The binder covered a patch of β-sheet on the bleomycin resistance protein, together with the adjoining loops, a surface where hydrophobic side chains lie among charged ones. Every structure and every effect on binding described here is a computational prediction, not a measurement.

Target sequence: MPRTPLTGRVAPVMPGRDLTATASFYAGLGFSVAGHHPDDGYLILVRDTVELHFFHAPETDPLAGAHAAYLRLDGGARTVDALYEEWRKAGPPADPYATPRLVEPDDTVYGMREFALVDPDGNLLRIGADLEPAAL

Starting binder sequence: HIMTPEELAAESEAVAGELVENFGAKPAARYFKNALYDKGGDLQLALKQLRRVIRRHRREHPQ

In silico complex, binder last:
Amino acid sequence: MPRTPLTGRVAPVMPGRDLTATASFYAGLGFSVAGHHPDDGYLILVRDTVELHFFHAPETDPLAGAHAAYLRLDGGARTVDALYEEWRKAGPPADPYATPRLVEPDDTVYGMREFALVDPDGNLLRIGADLEPAAL
Amino acid sequence: HIMTPEELAAESEAVAGELVENFGAKPAARYFKNALYDKGGDLQLALKQLRRVIRRHRREHPQ
């Protein structure tokens, strides 16, 4: 039998100690609330095709580093650099070794340009794209 | 260039020593832990980032 196509989007599901504060933090990075209710303990944020989910978890240790997601951008290294600069200007996280933080881009041995964002609850978003996009 | 285990060990020791010298032992441990986390556990990338942190600190605090 032919295999069913697996086509769709994946959203990371991450803790938030204060979902109103989570929504406010990510609003500064261009995300909007798509689904929400602090009373239901769940938050859905969207920017373009990227969807992030958060559940209320007041006991979260932001230093534990328990949750991470990788966002692969379609537009190549130029798009990674542009997004990094946008987030740096728009209200960058504090000290690069604090929580939250924004970490500058780097080139990996596996051919990707990547930067990182750590949000107030210690959730890690690694954001990358190919150094040599096929483009065109 | 992928560093050998021997190169990584030497670089780790050098970077750790410089972090302690510039920031003290407790902040040095935090910076190292954060760099590893931010780079998805890639020690070579983490060390590269830590070198940038030290370099920036020295520029902002000459002498």
């Amino acid at each position: 039998m032919p295999r069913t196509p697996l086509t769709g989007r994946v959203a990371p599901v991450m803790p938030g100690r204060d979902l109103t504060a989570t929504a406010s933090f990510y609003a500064g990075l261009g995300f909007s609330v798509a689904g929400h209710h602090p009373d239901d303990g769940y938050l859905i944020l969207v920017r373009d095709t990227v969807e992030l989910h958060f559940f209320h978890a007041p006991e979260t240790d932001p230093l534990a580093g328990a949750h991470a997601a990788y966002l692969r951008l379609d537009g190549g290294a130029r798009t990674v650099d542009a997004l990094y600069e946008e987030w740096r200007k728009a209200g960058p996280p504090a000290d690069p070794y604090a929580t939250p933080r924004l970490v500058e881009p780097d080139d990996t041995v596996y051919g990707m340009r990547e930067f990182a964002l750590v949000d107030p609850d210690g959730n890690l978003l690694r954001i990358g794209a190919d150094l040599e996009p096929a483009a065109l | 260039h992928i560093m050998t285990p021997e190169e990584l060990a030497a670089e780790s020791e050098a970077v750790a020593g410089e972090l302690v010298e510039n920031f003290g032992a407790k902040p040095a441990a935090r910076y190292f832990k954060n760099a590893l986390y931010d780079k998805g556990g890639d020690l070579q990338l983490a060390l590269k980032q830590l070198r940038r942190v030290i370099r920036r600190h020295r520029r902002e605090h000459p002498q």

The starting minibinder met this surface mainly with its second and third helices. Helix 2 ran past target L63, Y97, R101 and L124, while helix 3 faced V103, T108 and the acidic E104 and D106. Each design made one substitution in the binder and was compared with the reference, meaning the best design up to that point.

## Design 1: H1F

H1F left the predicted affinity essentially unchanged. The histidine, in the binder's N-terminal loop, had no stable contact with the target, and phenylalanine only grazed target V109, probably burying too little surface to matter. The starting design remained the reference.

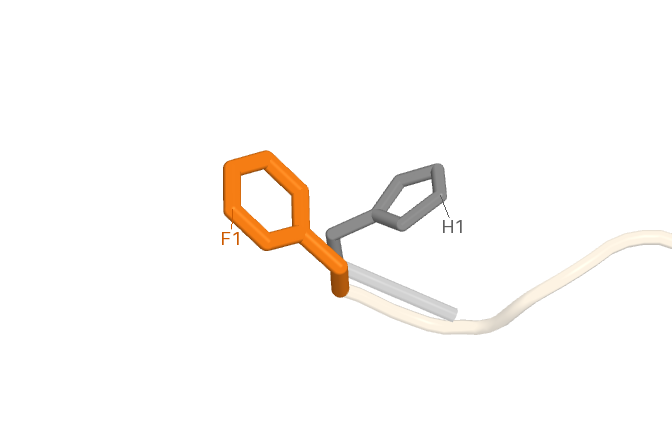
H1F, with the old side chain in gray and the new in orange; target residues, blue in the close-ups, are too distant to appear here. Dashes in these pictures mark polar contacts in a single prediction; the text counts only contacts that most of the models share.

## Design 2: Y31W

The calculation was indifferent to Y31W, in helix 2. Tryptophan lay against target Y97 as tyrosine had, so either aromatic ring seemed to serve. Hydrogen bonds appeared from binder K33 to the target L63 backbone and from binder Q49 to target E104, but brought no net benefit, and the substitution was not kept.

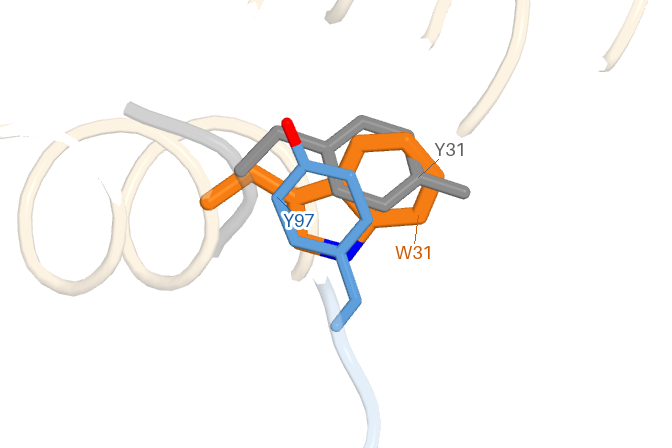
Y31W beside target Y97.

## Design 3: K39H

K39H was expected to enhance affinity, and it became the reference. This helix 2 lysine had brushed target V103, E104, D106 and R126, whereas histidine brushed only V103 and R126. Elsewhere, binder R30 and K33 gained hydrogen bonds to the backbones of target Y97 and L63, respectively, and binder Q49 settled against target P96. Removing a positive charge near R126 may have helped, but the histidine's own contacts explained little.

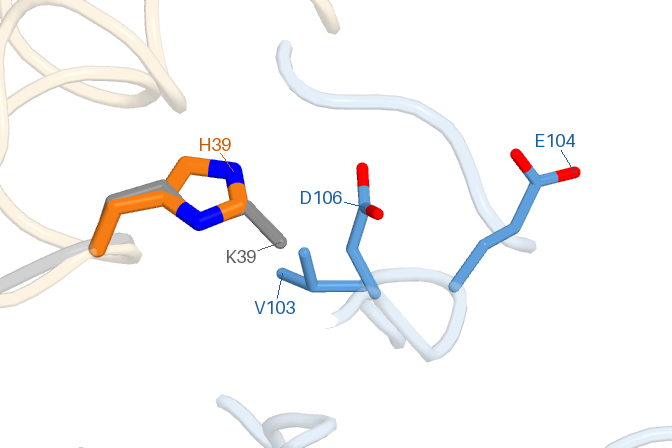
K39H with target V103, E104 and D106.

## Design 4: K33R

The predicted effect of K33R was neutral. Both side chains reached from helix 2 to hydrogen bond with the backbone of target L63, a job that either long, basic donor could apparently do. Lysine stayed.

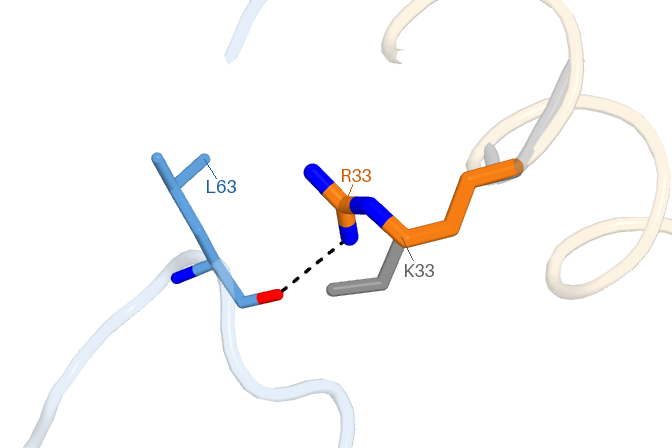
K33R next to target L63.

## Design 5: G40A

G40A was strongly disfavored by the calculation and was dropped. The glycine sat in the loop between helices 2 and 3, in marginal contact with target R126. With alanine, the binder could not be placed reliably on the target. Glycine allows backbone angles that other residues resist, and this turn may depend on them.

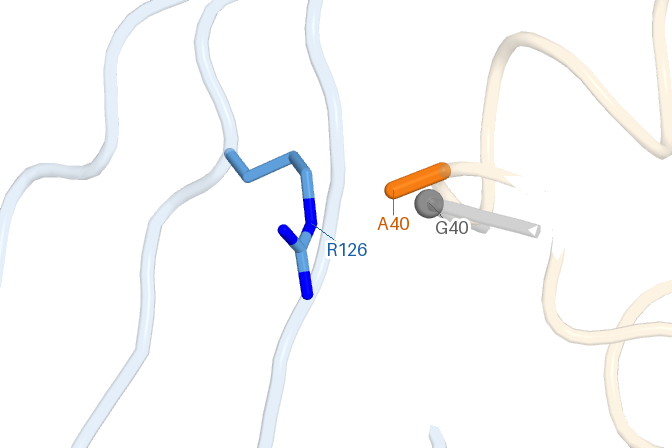
G40A near target R126.

## Design 6: N34K

N34K was expected to reduce affinity and was not retained. From helix 2, the asparagine had hydrogen bonded to the backbone of target P96 and rested against R101. With lysine the binder adopted a different pose, in which the new side chain contacted target L63, A64, G65 and G122 and hydrogen bonded to the backbones of both glycines. A longer, positive side chain was probably a poor neighbor for R101, and its new partners did not make up for the old ones.

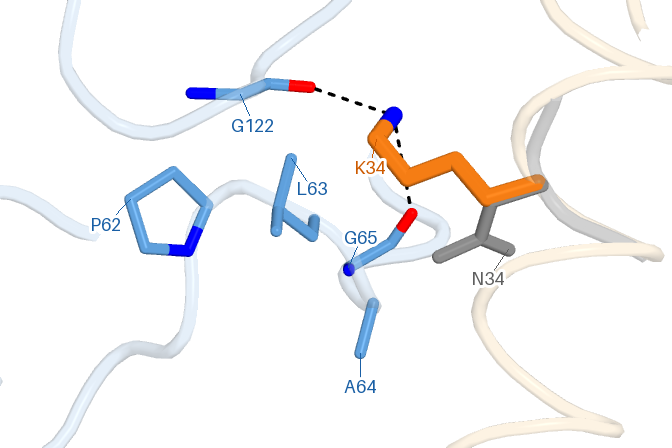
N34K with target P62, L63, A64, G65 and G122, the old binder superposed on the new pose.

## Design 7: D38P

For D38P, the predicted effect was strongly negative. The aspartate in helix 2 had formed a salt bridge with target R101 and lain against V103, whereas the proline variant gave no trustworthy pose. Proline removes both the charge and the backbone NH, so it could have cost the ion pair and distorted the helix. Aspartate was kept.

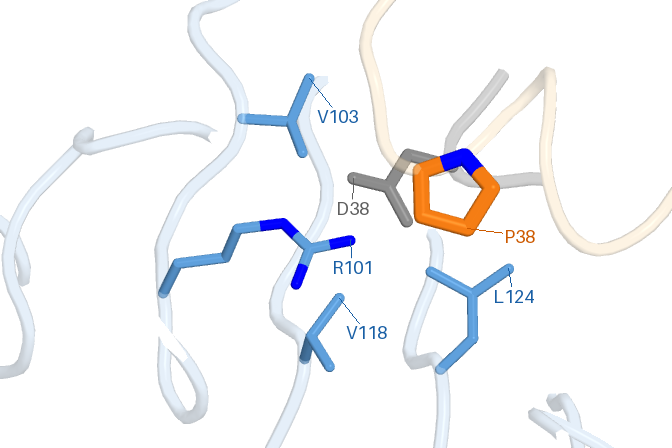
D38P among target R101, V103, V118 and L124.

## Design 8: R30L

The calculation disfavored R30L, and the reference stood. This helix 2 arginine had lain along target Y97 and hydrogen bonded to its backbone. Leucine, shorter and without a side-chain donor, found no lasting partner, which likely explained the result. Binder Q49 also lost contact with target P96, although binder R52 gained packing against E104.

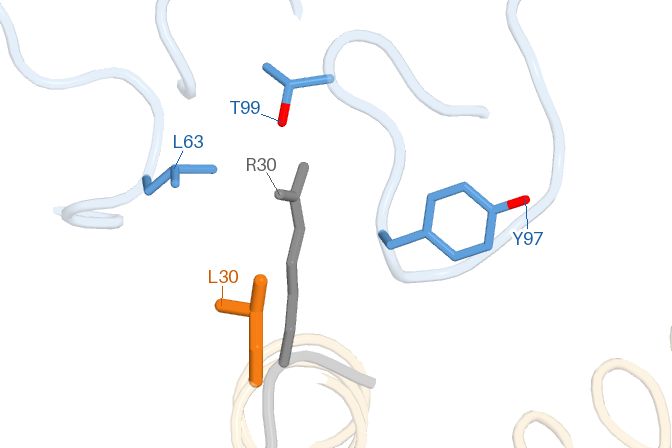
R30L with target L63, Y97 and T99.

## Design 9: L45M

L45M, in helix 3, was favored by the calculation and joined K39H in the reference. Like leucine, methionine packed against target D106 and T108. Nearby, binder Q44 now reached target V109, and binder K48 hydrogen bonded to the D107 backbone. In exchange, the binder gave up the contacts of I2 with V109 and of Q49 with P96, along with the salt bridge from R52 to E104. The flexible, unbranched methionine may have let helix 3 sit more comfortably on this strand.

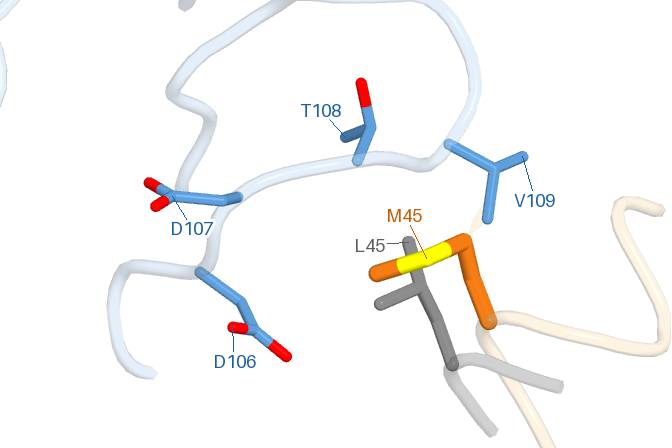
L45M against target D106, D107, T108 and V109.

## Design 10: Y31Q

Y31Q was expected to reduce affinity sharply and was set aside. In the reference the tyrosine covered target P96 and Y97, which glutamine hardly reached. Binder Q44 also left target V109, and the return of the salt bridge between binder R52 and target E104 did not compensate. Since tryptophan had been tolerated here, a broad aromatic face seemed to be what these two target rings required.

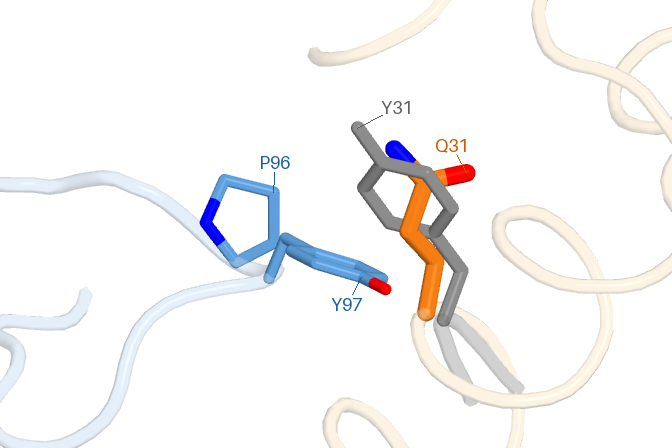
Y31Q facing target P96 and Y97.

## Design 11: R56F

R56F had a large negative predicted effect, so arginine stayed. This helix 3 residue was only loosely in touch with target E104 in the reference, and phenylalanine made no consistent contact at all. Binder R30 and K48 lost their hydrogen bonds to the backbones of target Y97 and D107, although R30 gained contact with L63 and binder R52 paired with E104. A positive charge near this acidic region may have mattered more than the light contact suggested.

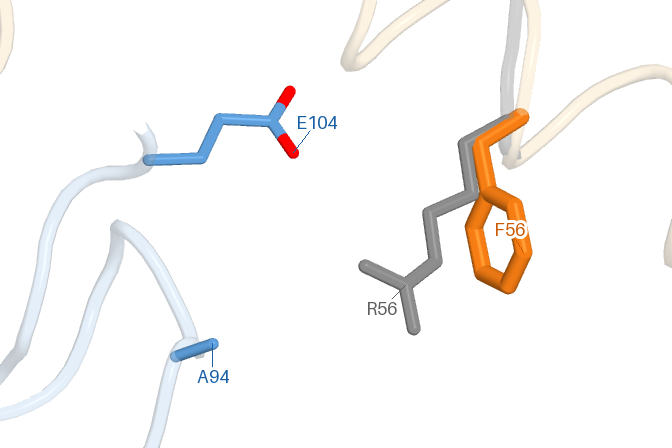
R56F with target A94 and E104.

## Design 12: Y37F

Y37F made no appreciable difference to the predicted affinity and was not carried forward. Both rings projected from helix 2 onto target G65 and L124, but only tyrosine hydrogen bonded to the backbones of H67, G122 and L124. The ring therefore seemed to do most of the work, perhaps because those bonds merely repaid the cost of taking a hydroxyl out of water.

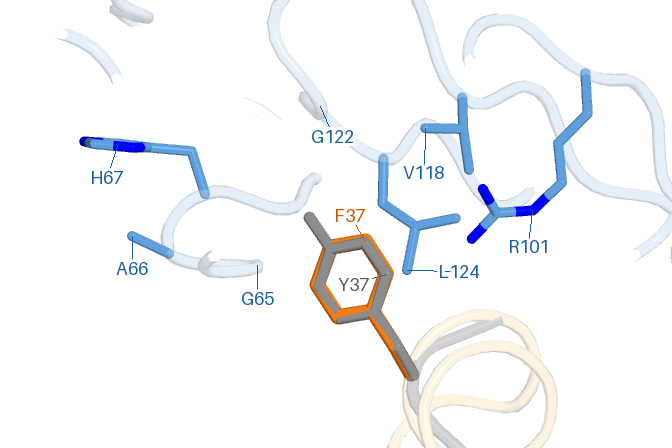
Y37F among target G65, A66, H67, R101, V118, G122 and L124.

## Design 13: D38E

The calculation weighed heavily against D38E, which was discarded. Glutamate kept the charge with which aspartate had engaged target R101, next to V103, yet no reliable complex emerged. Taken with the proline result, this suggested that the site needed a carboxylate at just the reach of aspartate.

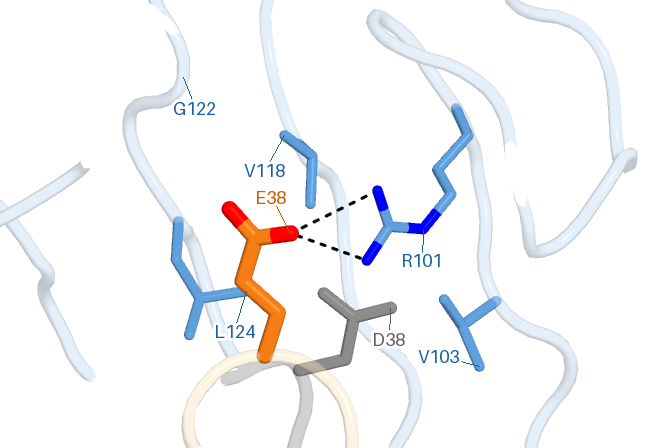
D38E with target R101, V103, V118, G122 and L124.

## Design 14: V53T

The predicted effect of V53T was positive, and it entered the reference alongside K39H and L45M. Valine and threonine, of nearly the same shape, both packed from helix 3 against target P96. A hydroxyl might suit a partly exposed position better than a methyl group, but the unchanged contacts did not account for the gain.

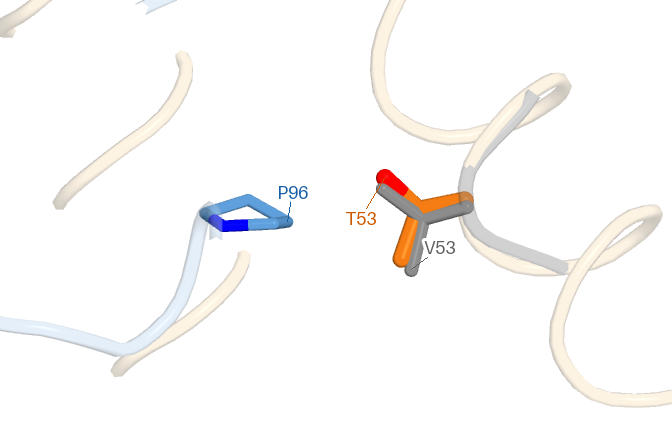
V53T against target P96.

## Design 15: G40L

G40L was expected to reduce affinity substantially and was not adopted. Where glycine had only skimmed target R126, leucine packed against L124 and R126, and binder D38 gained a hydrogen bond to R126 involving the backbone. Because small alanine and contact-making leucine both fared so poorly, the likeliest common cause was strain in the binder's turn.

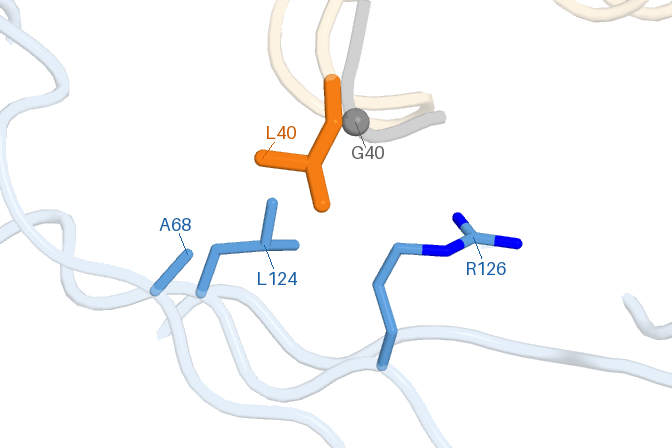
G40L with target A68, L124 and R126.

## Design 16: N34E

N34E was strongly disfavored by the calculation, and asparagine stayed. Glutamate still lay against target R101, but formed no salt bridge with it and lost the hydrogen bond to the P96 backbone. Binder R30 and Y31 also lost their packing on target Y97 and P96, respectively, while binder R52 paired with E104. With longer side chains of either charge disfavored, the position appeared to call for a short, neutral hydrogen bond donor.

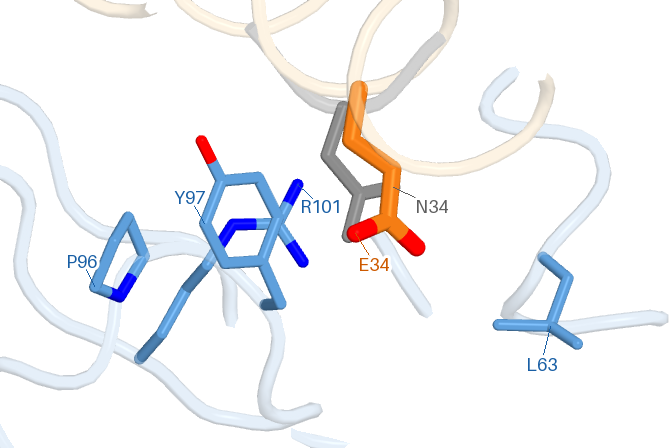
N34E with target L63, P96, Y97 and R101.

## What the target wants from a binder

The best design was design 14, carrying K39H, L45M and V53T. It had a confidently modelled interface and was expected to bind far better than the starting design.

Final binder sequence: HIMTPEELAAESEAVAGELVENFGAKPAARYFKNALYDHGGDLQMALKQLRRTIRRHRREHPQ

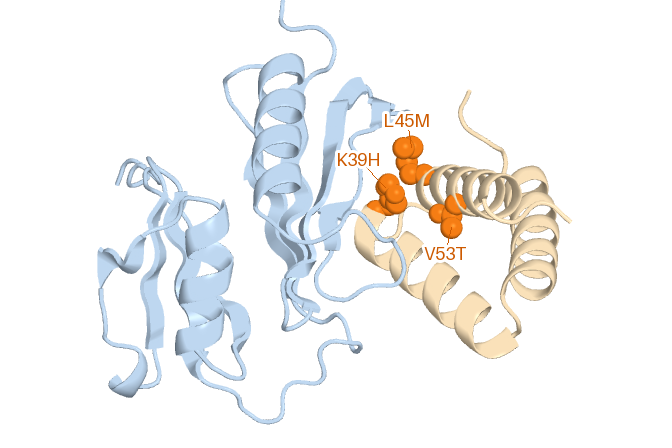
The final complex, with the target in pale blue, the binder in pale orange and the substituted side chains as orange spheres.

On helix 2, the predictions favored an aromatic ring at binder position 31 to cover target P96 and Y97, with arginine at 30 and asparagine at 34 bonding to the backbone of the same loop. Aspartate at 38 was preferred opposite target R101. Position 37 accepted tyrosine or phenylalanine against target G65 and L124, and position 33 accepted lysine or arginine beside L63. Histidine was favored over lysine at 39, and glycine in the turn at 40.

On helix 3, they favored methionine at 45 against target D106 and T108, and threonine at 53 against P96. Basic side chains met the target's acidic patch in the final model, binder K48 and R52 pairing with D106 and R56 with E104, although only R56 was tested by substitution.

The changes to avoid, by these calculations, were a side chain at 40, glutamate or proline at 38, a long charged residue at 34, loss of the ring at 31, and hydrophobic replacements for the arginines at 30 and 56. The favored substitutions were modest ones that preserved the interactions of binder Y31, N34 and D38, and additional contacts alone did not ensure a better prediction.